Designing a nanobody against a Flavobacterium isomerase

The target is 5-carboxymethyl-2-hydroxymuconate Delta-isomerase from Flavobacterium, possibly a single domain of it.

Target sequence: MPHFIIDCSENVIRLKSADDIMQDVFNAALSTGLFDEAEIKVRINPFSYYNNGNSIKDFIHVFAYIMEGRNVEQKANLSKVIVSKLNRVLPEVPVISINIKDFEKASYFNKTMI

Starting nanobody: QVQLVESGGGLVQAGGSLRLACIASGRTSSIKAMAWFRQAPGKEREFVAAISWSSGSTYYGESVKGRFTISRDNAKNTVYLQMNRLKPEDTAVYFCAAGRISDIGGVEDRTYDFWGQGTQVTVSS

The site is made largely of loops, with some helix and strand. It takes in the target's N-terminus and its stretches Thr32 to Glu39, Met67 to Gln74 and Lys105 to Met113, which the nanobody meets through CDR2 and CDR3. Numbering runs sequentially along each chain, without an antibody scheme. Target residues are always called so, and all other residues and all replacements belong to the binder.

The structures and outcomes here are computed predictions, plausible but unverified by measurement. Each mutant is built on and compared with the incumbent, the best design so far.

1. Does p.Glu108Ser improve complementarity with the target? Glu108, in CDR3, rests against target Gly69 and shares a backbone hydrogen bond with it. Prediction: yes, binding improves, and this mutant becomes the incumbent. Serine keeps both interactions, while Ser102 reaches target Glu39 and Arg110 packs less against target Glu68. The contacts give no clear explanation, though shedding a negative charge near that target glutamate may help.

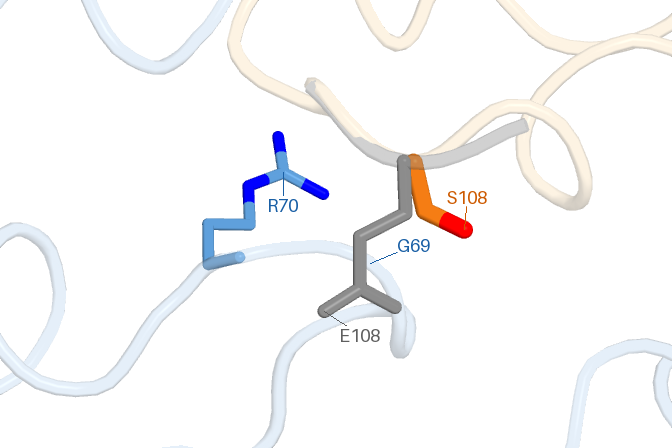
The replacement p.Glu108Ser beside target Gly69 and Arg70, with the old side chain gray, the new one orange and target residues blue. Throughout, dashed lines are the polar contacts of just the one model drawn; the text goes by what most predictions agree on, which may be fewer bonds.

2. Are p.Ser52Tyr, p.Ser55Asp and p.Arg110Ala together deleterious to binding? Both CDR2 serines hydrogen-bond to target Asp36, and Arg110 in CDR3 forms a salt bridge with target Glu68. Prediction: yes, severely, so the incumbent stays. The model cannot place this mutant reliably. Crowding, repulsion from target Asp36 and the missing salt bridge are all possible causes.

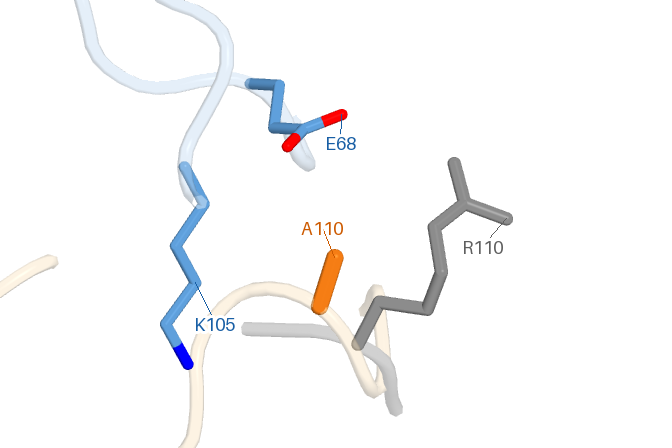
The replacement p.Arg110Ala with target Glu68 and Lys105.

3. If the incumbent acquires p.Ser55Arg and p.Ile101Val, which way does binding move? Ser55 hydrogen-bonds to target Asp36, and Ile101 in CDR3 lies against target Met1 and Met67. Prediction: downward, most likely, and neither is kept. Arg55 forms salt bridges with target Asp36 and Glu37, while the shorter Val101 touches target Met1 and Tyr108 but misses target Met67. Either could be responsible, and new salt bridges evidently guarantee no gain.

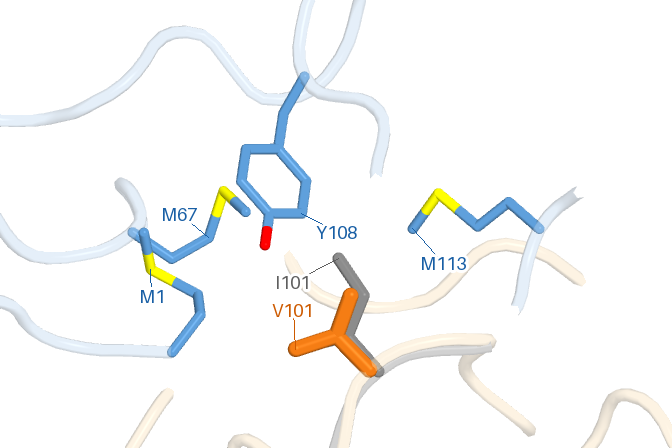
The replacement p.Ile101Val among target Met1, Met67, Tyr108 and Met113.

4. Is the target predicted to be bound less tightly after p.Tyr59Phe, p.Ile104Leu and p.Ser108Thr? Tyr59 in CDR2 covers target Gly33 and Leu34 and hydrogen-bonds to target Gln74. Ile104 contacts target Phe35, and Ser108 bonds to the backbone of target Gly69. Prediction: yes, much less tightly, and the mutant is dropped. Phe59 and Leu104 only graze the surface, and Thr108 loses the backbone bond. Individually conservative changes seem to add up to a poor fit.

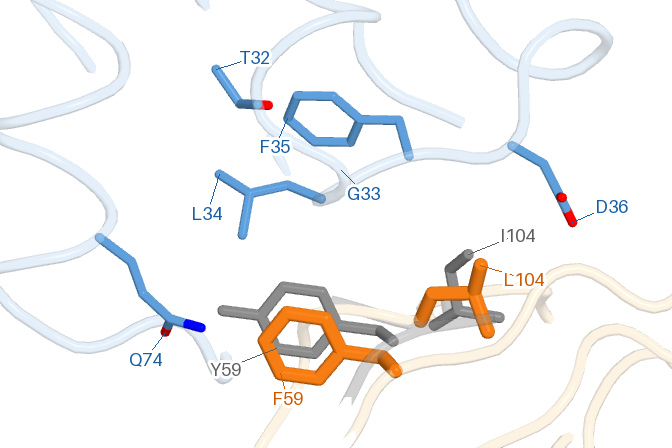
The replacements p.Tyr59Phe and p.Ile104Leu beside target Thr32 to Asp36 and Gln74.

5. Does p.Ile31Arg improve the fit to the target? Ile31, in CDR1, has no lasting contact with it. Prediction: no, binding is essentially unchanged, and the incumbent stands. Arginine finds no steady partner either, so this position probably lies outside the interface.

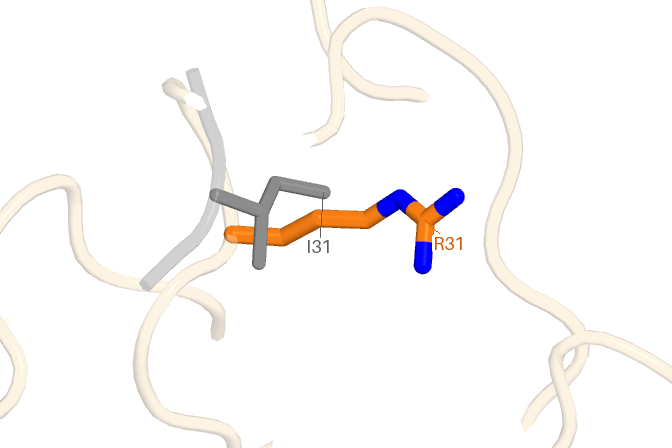
The replacement p.Ile31Arg, with no target residue near enough to draw.

6. Is p.Ser52Gly deleterious to binding? Ser52 hydrogen-bonds to target Asp36. Prediction: no, it is about neutral, and it is not adopted. Glycine hardly reaches that aspartate, and Ser102 slips off target Glu39. The Ser52 hydroxyl appears dispensable, perhaps because other serines also serve target Asp36.

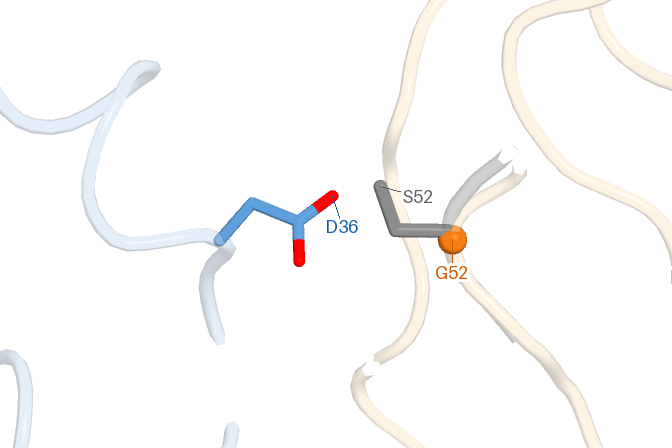
The replacement p.Ser52Gly next to target Asp36.

7. Suppose CDR3 acquires p.Ser102Glu, p.Gly105Glu and p.Gly106Ala: where does binding go? Ser102 hydrogen-bonds to target Asp36 and touches target Glu39. The Gly105 backbone bonds to target Leu34 and Gln74, and Gly106 skims target Gly69 and Arg70. Prediction: steeply downward, leaving the incumbent in place. No dependable binding geometry emerges. Added acids may repel the target's own, or the loop may need a glycine to fit.

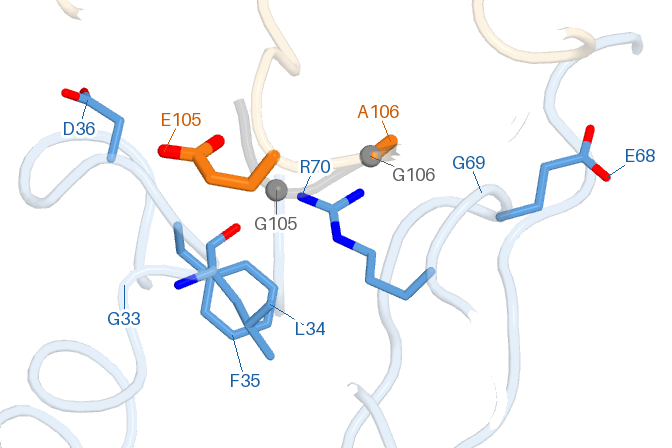
The replacements p.Gly105Glu and p.Gly106Ala near target Gly33 to Asp36 and Glu68 to Arg70.

8. Is the target expected to be held less tightly after p.Ser52Arg? The serine offers a short hydroxyl side chain to target Asp36. Prediction: yes, far less tightly, and serine stays. Arginine forms salt bridges with target Asp36 and Glu39, but Ser55 and Ser102 lose their hydrogen bonds to that aspartate. Since glycine is tolerated, the likely problem is bulk that displaces the neighbours.

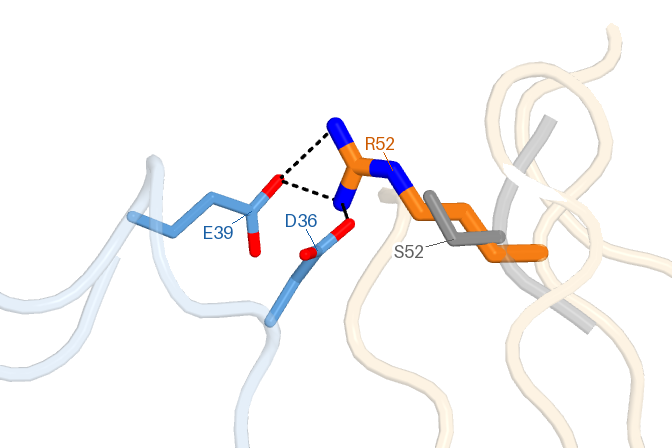
The replacement p.Ser52Arg with target Asp36 and Glu39.

9. Do p.Gly99Asp, p.Arg100Phe and p.Asp103Gln improve complementarity? In CDR3, Gly99 has no steady partner, Arg100 brushes target Met113, and Asp103 contacts target Met67 and forms a salt bridge with target Arg70. Prediction: yes, binding improves, and all three enter the incumbent. Asp99 pairs with target Lys105, Phe100 makes no lasting contact, and Gln103 stays on target Met67 without the salt bridge. Better charge matching around target Lys105 is plausible, but this mutant cannot apportion the credit.

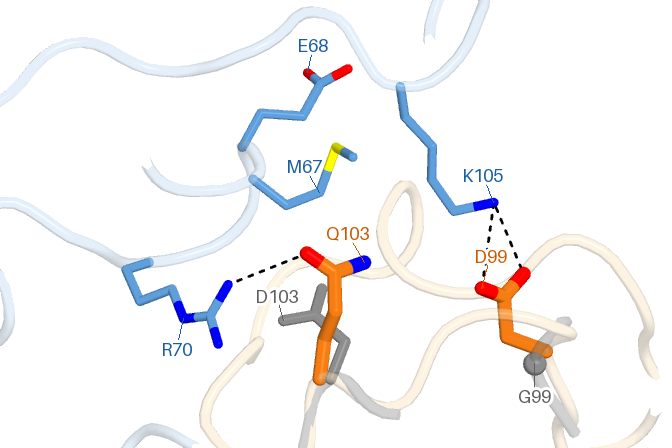
The replacements p.Asp103Gln and p.Gly99Asp with target Met67, Glu68, Arg70 and Lys105.

10. Are p.Ile101Asn and p.Val107Ile deleterious as a pair? Ile101 now leans on target Tyr108 and Met113, while Val107 touches target Gln74 and bonds backbone to backbone with target Gly69. Prediction: yes, deleterious, and both are discarded. Ile107 preserves valine's interactions and adds target Asn71, whereas Asn101 makes only glancing contact. Lost hydrophobic packing is a reasonable suspect, though unproven by this pair.

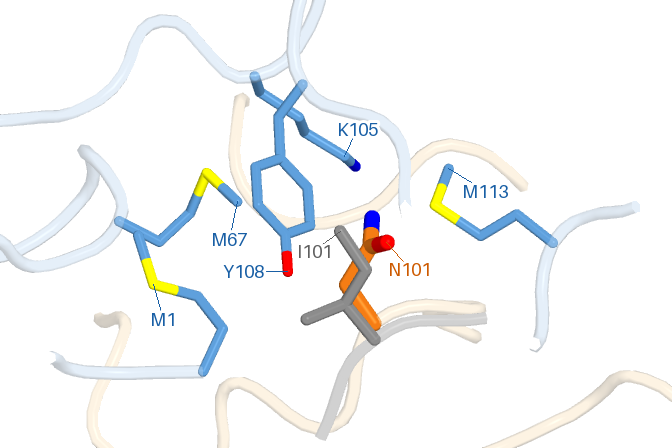
The replacement p.Ile101Asn among target Met1, Met67, Lys105, Tyr108 and Met113.

11. With p.Ile31Arg and p.Gly106Arg added, which direction would binding take? Ile31 sits clear of the target, and Gly106 just brushes target Gly69 and Arg70. Prediction: upward, most likely, and both are carried forward. Arg106 lies along target Met67 to Arg70, despite the like charge of target Lys105 nearby. Phe100 settles on target Lys105 and Met113, although Ser102 lets go of target Asp36. Arg31 remains unengaged and was neutral in mutant 5, so Arg106 probably supplies the gain.

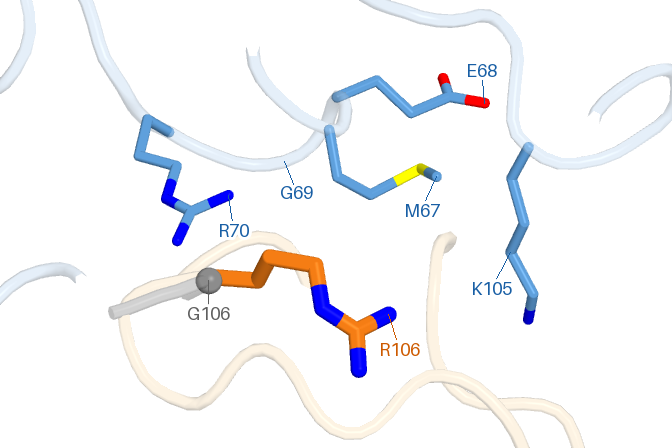
The replacement p.Gly106Arg with target Met67 to Arg70 and Lys105.

12. Will modelled binding be less tight after p.Ile101Asn, p.Ser102His and p.Ser108Tyr? In this incumbent, Ile101 nestles among target Met1, Met67, Lys105 and Tyr108. Ser102 hydrogen-bonds to target Glu39, and Ser108 to the backbone of target Gly69. Prediction: yes, less tight, and none is retained. Asn101 touches only target Met113, His102 has no steady partner, and the new tyrosine contacts target Gly69 and Asn71 without the backbone bond. Any of these losses could contribute.

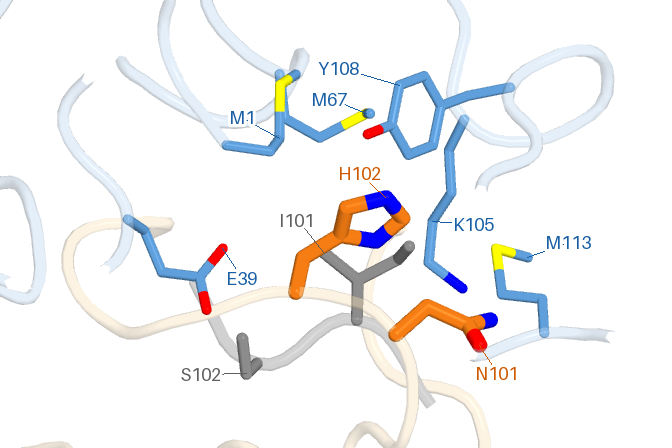
The replacements p.Ile101Asn and p.Ser102His with target Met1, Glu39, Met67, Lys105, Tyr108 and Met113.

13. Does p.Ile101Asn alone improve complementarity? The isoleucine sits against target Met1, Met67, Lys105 and Tyr108. Prediction: no, binding worsens, and isoleucine stays. Asparagine retains only target Met67, and Thr111 loses its backbone hydrogen bond to target Lys105. A polar amide seems ill suited to this largely hydrophobic patch, which could also account for mutants 10 and 12.

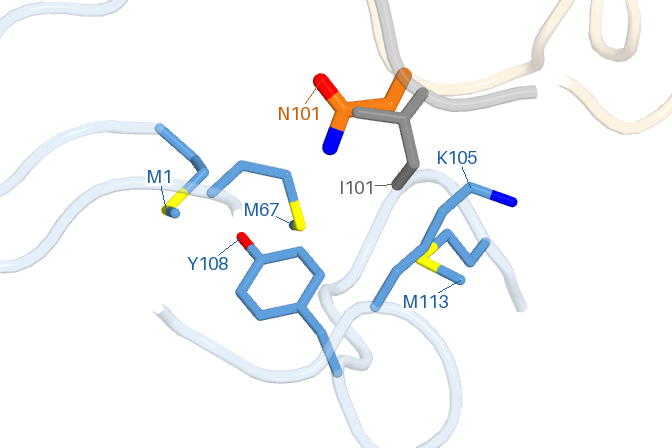
The replacement p.Ile101Asn with target Met1, Met67, Lys105, Tyr108 and Met113.

14. Is p.Ser108Tyr alone deleterious? Ser108 rests on target Gly69, joined by a backbone hydrogen bond. Prediction: no, it is roughly neutral, and the incumbent is unchanged. Tyrosine gives up that bond but reaches target Asn71, and the Ile104 backbone gains a bond to target Arg70. These changes may cancel, and the position appears to have room for a large uncharged residue.

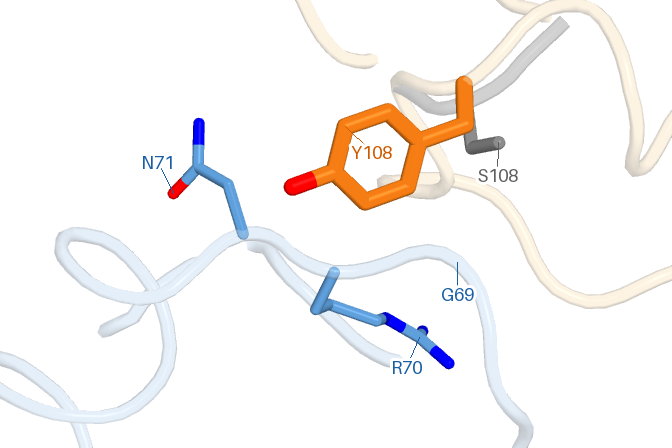
The replacement p.Ser108Tyr beside target Gly69, Arg70 and Asn71.

15. Were the incumbent to acquire p.Gly105Asp, how would binding move? Gly105 hydrogen-bonds through its backbone to target Gln74. Prediction: sharply downward, so glycine remains. The model finds no trustworthy placement, as in mutant 7, which has glutamate here. There may be no room for a side chain, although with only acids tried, charge cannot be separated from size.

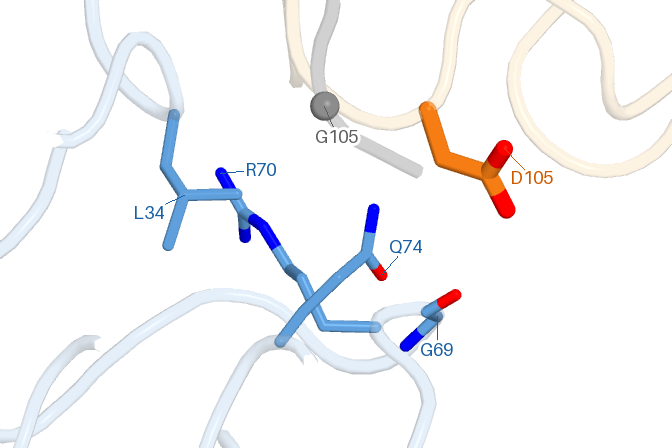
The replacement p.Gly105Asp among target Leu34, Gly69, Arg70 and Gln74.

16. Is the target predicted to be bound less tightly after p.Ser102His and p.Val107Ile? Ser102 hydrogen-bonds to target Glu39. Val107 contacts target Asn71 and Gln74 and bonds to the backbone of target Gly69. Prediction: yes, less tightly, and both are set aside. Ile107 reproduces valine's contacts, while His102 bonds to target Asp36 instead, and Gln103 loses its bond to target Glu39. Histidine may disturb this polar network, but neither replacement is tested alone.

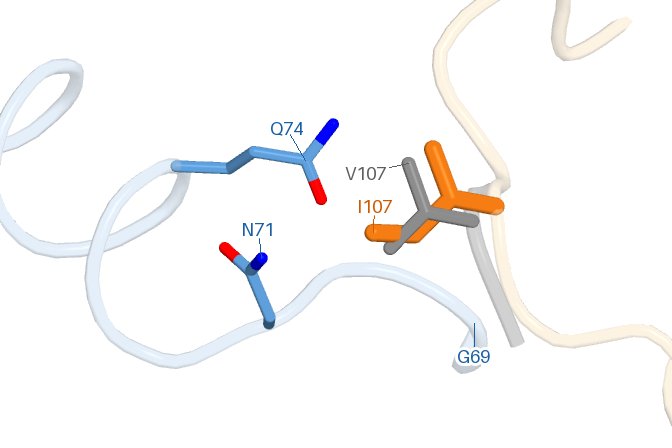
The replacement p.Val107Ile beside target Gly69, Asn71 and Gln74.

17. Does p.Tyr59Thr make a better match to the target? Tyr59 lies over target Gly33 and Leu34 and hydrogen-bonds to target Gln74. Prediction: no, binding worsens, and tyrosine is kept. Threonine scarcely reaches target Gly33. It has a hydroxyl without the length, and phenylalanine in mutant 4 has the ring without the hydroxyl, which suggests that both features matter.

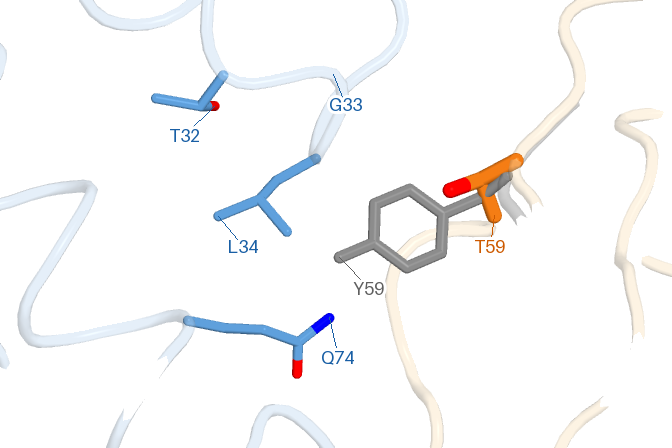
The replacement p.Tyr59Thr with target Thr32, Gly33, Leu34 and Gln74.

18. Is p.Arg106Ala harmful to binding? Arg106 stretches along target Met67 to Arg70, close to target Lys105. Prediction: yes, it is deleterious, and arginine stays. Alanine touches only target Gly69, and Phe100 comes away from target Lys105 and Met113. As mutant 11 suggests, the long side chain's packing seems to outweigh any repulsion.

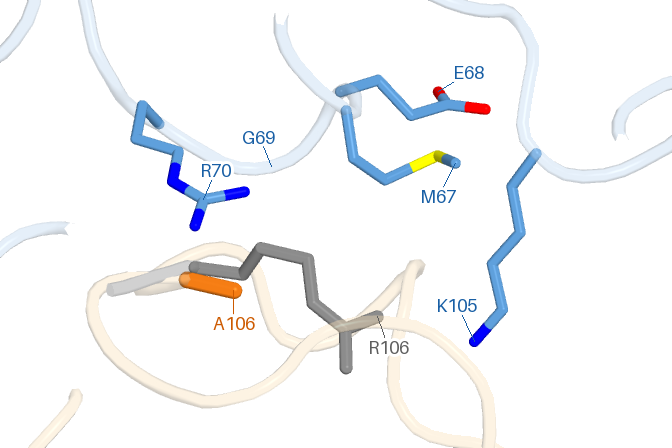
The replacement p.Arg106Ala with target Met67 to Arg70 and Lys105.

19. If the incumbent takes on p.Asp99Gly, which way would binding shift? Asp99 forms a salt bridge with target Lys105. Prediction: downward, most likely, so aspartate is retained. Glycine makes no steady contact, and Phe100 loses its hold on target Lys105 and Met113. The salt bridge probably helps to position this part of CDR3, supporting a role for Asp99 in the gain of mutant 9.

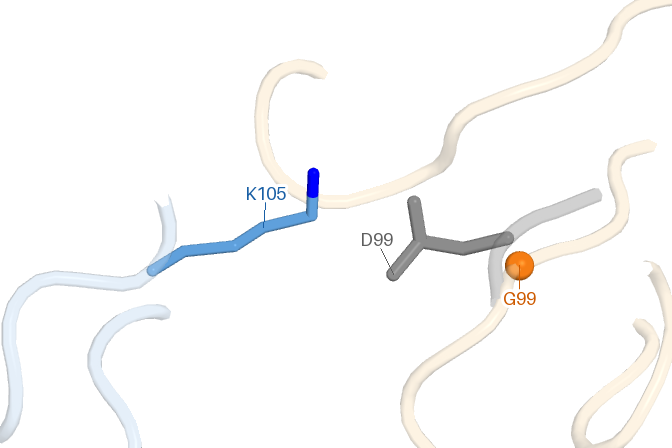
The replacement p.Asp99Gly with target Lys105.

The best design overall is mutant 11, which carries p.Ile31Arg, p.Gly99Asp, p.Arg100Phe, p.Asp103Gln, p.Gly106Arg and p.Glu108Ser. It is predicted to bind far better than the starting nanobody, with a confidently modelled interface.

Final sequence: QVQLVESGGGLVQAGGSLRLACIASGRTSSRKAMAWFRQAPGKEREFVAAISWSSGSTYYGESVKGRFTISRDNAKNTVYLQMNRLKPEDTAVYFCAADFISQIGRVSDRTYDFWGQGTQVTVSS

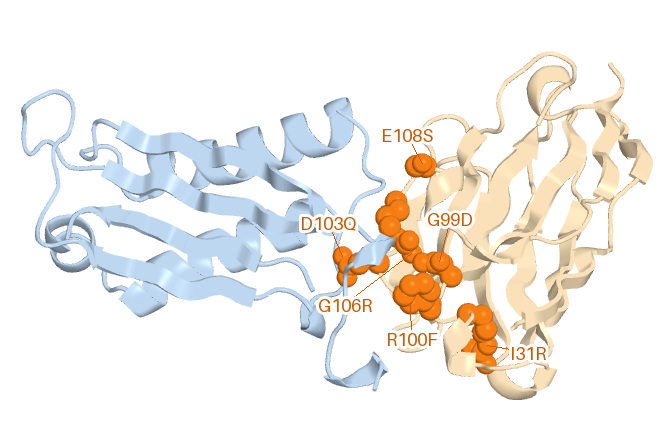
The whole final complex, with the target pale blue, the binder pale orange and side chains that differ from the start as orange spheres.

Against this target, the predictions favor an interface carried mainly by CDR3. Single replacements support an acid at 99 for target Lys105, hydrophobic isoleucine at 101 against target Met1, Met67 and Tyr108, glycine at 105, and a long arginine at 106 along the target's Glu68 loop. In CDR2 they support tyrosine at 59, reaching target Gln74, and a small residue at 52.

Less directly, the model favors small polar residues around the target's acids: serines at 55 and 57 for target Asp36, and at 102 for target Glu39. Phe100, Gln103, Val107 and Asp113 also make contacts, but their separate contributions are untested. Position 108 accepts uncharged serine or tyrosine, and position 31 appears indifferent.

The predictions argue against bulk at 52, acids at 105, asparagine at 101, and shortening the side chains at 59, 99 or 106. They also count against a new salt bridge that comes at the cost of neighbouring hydrogen bonds.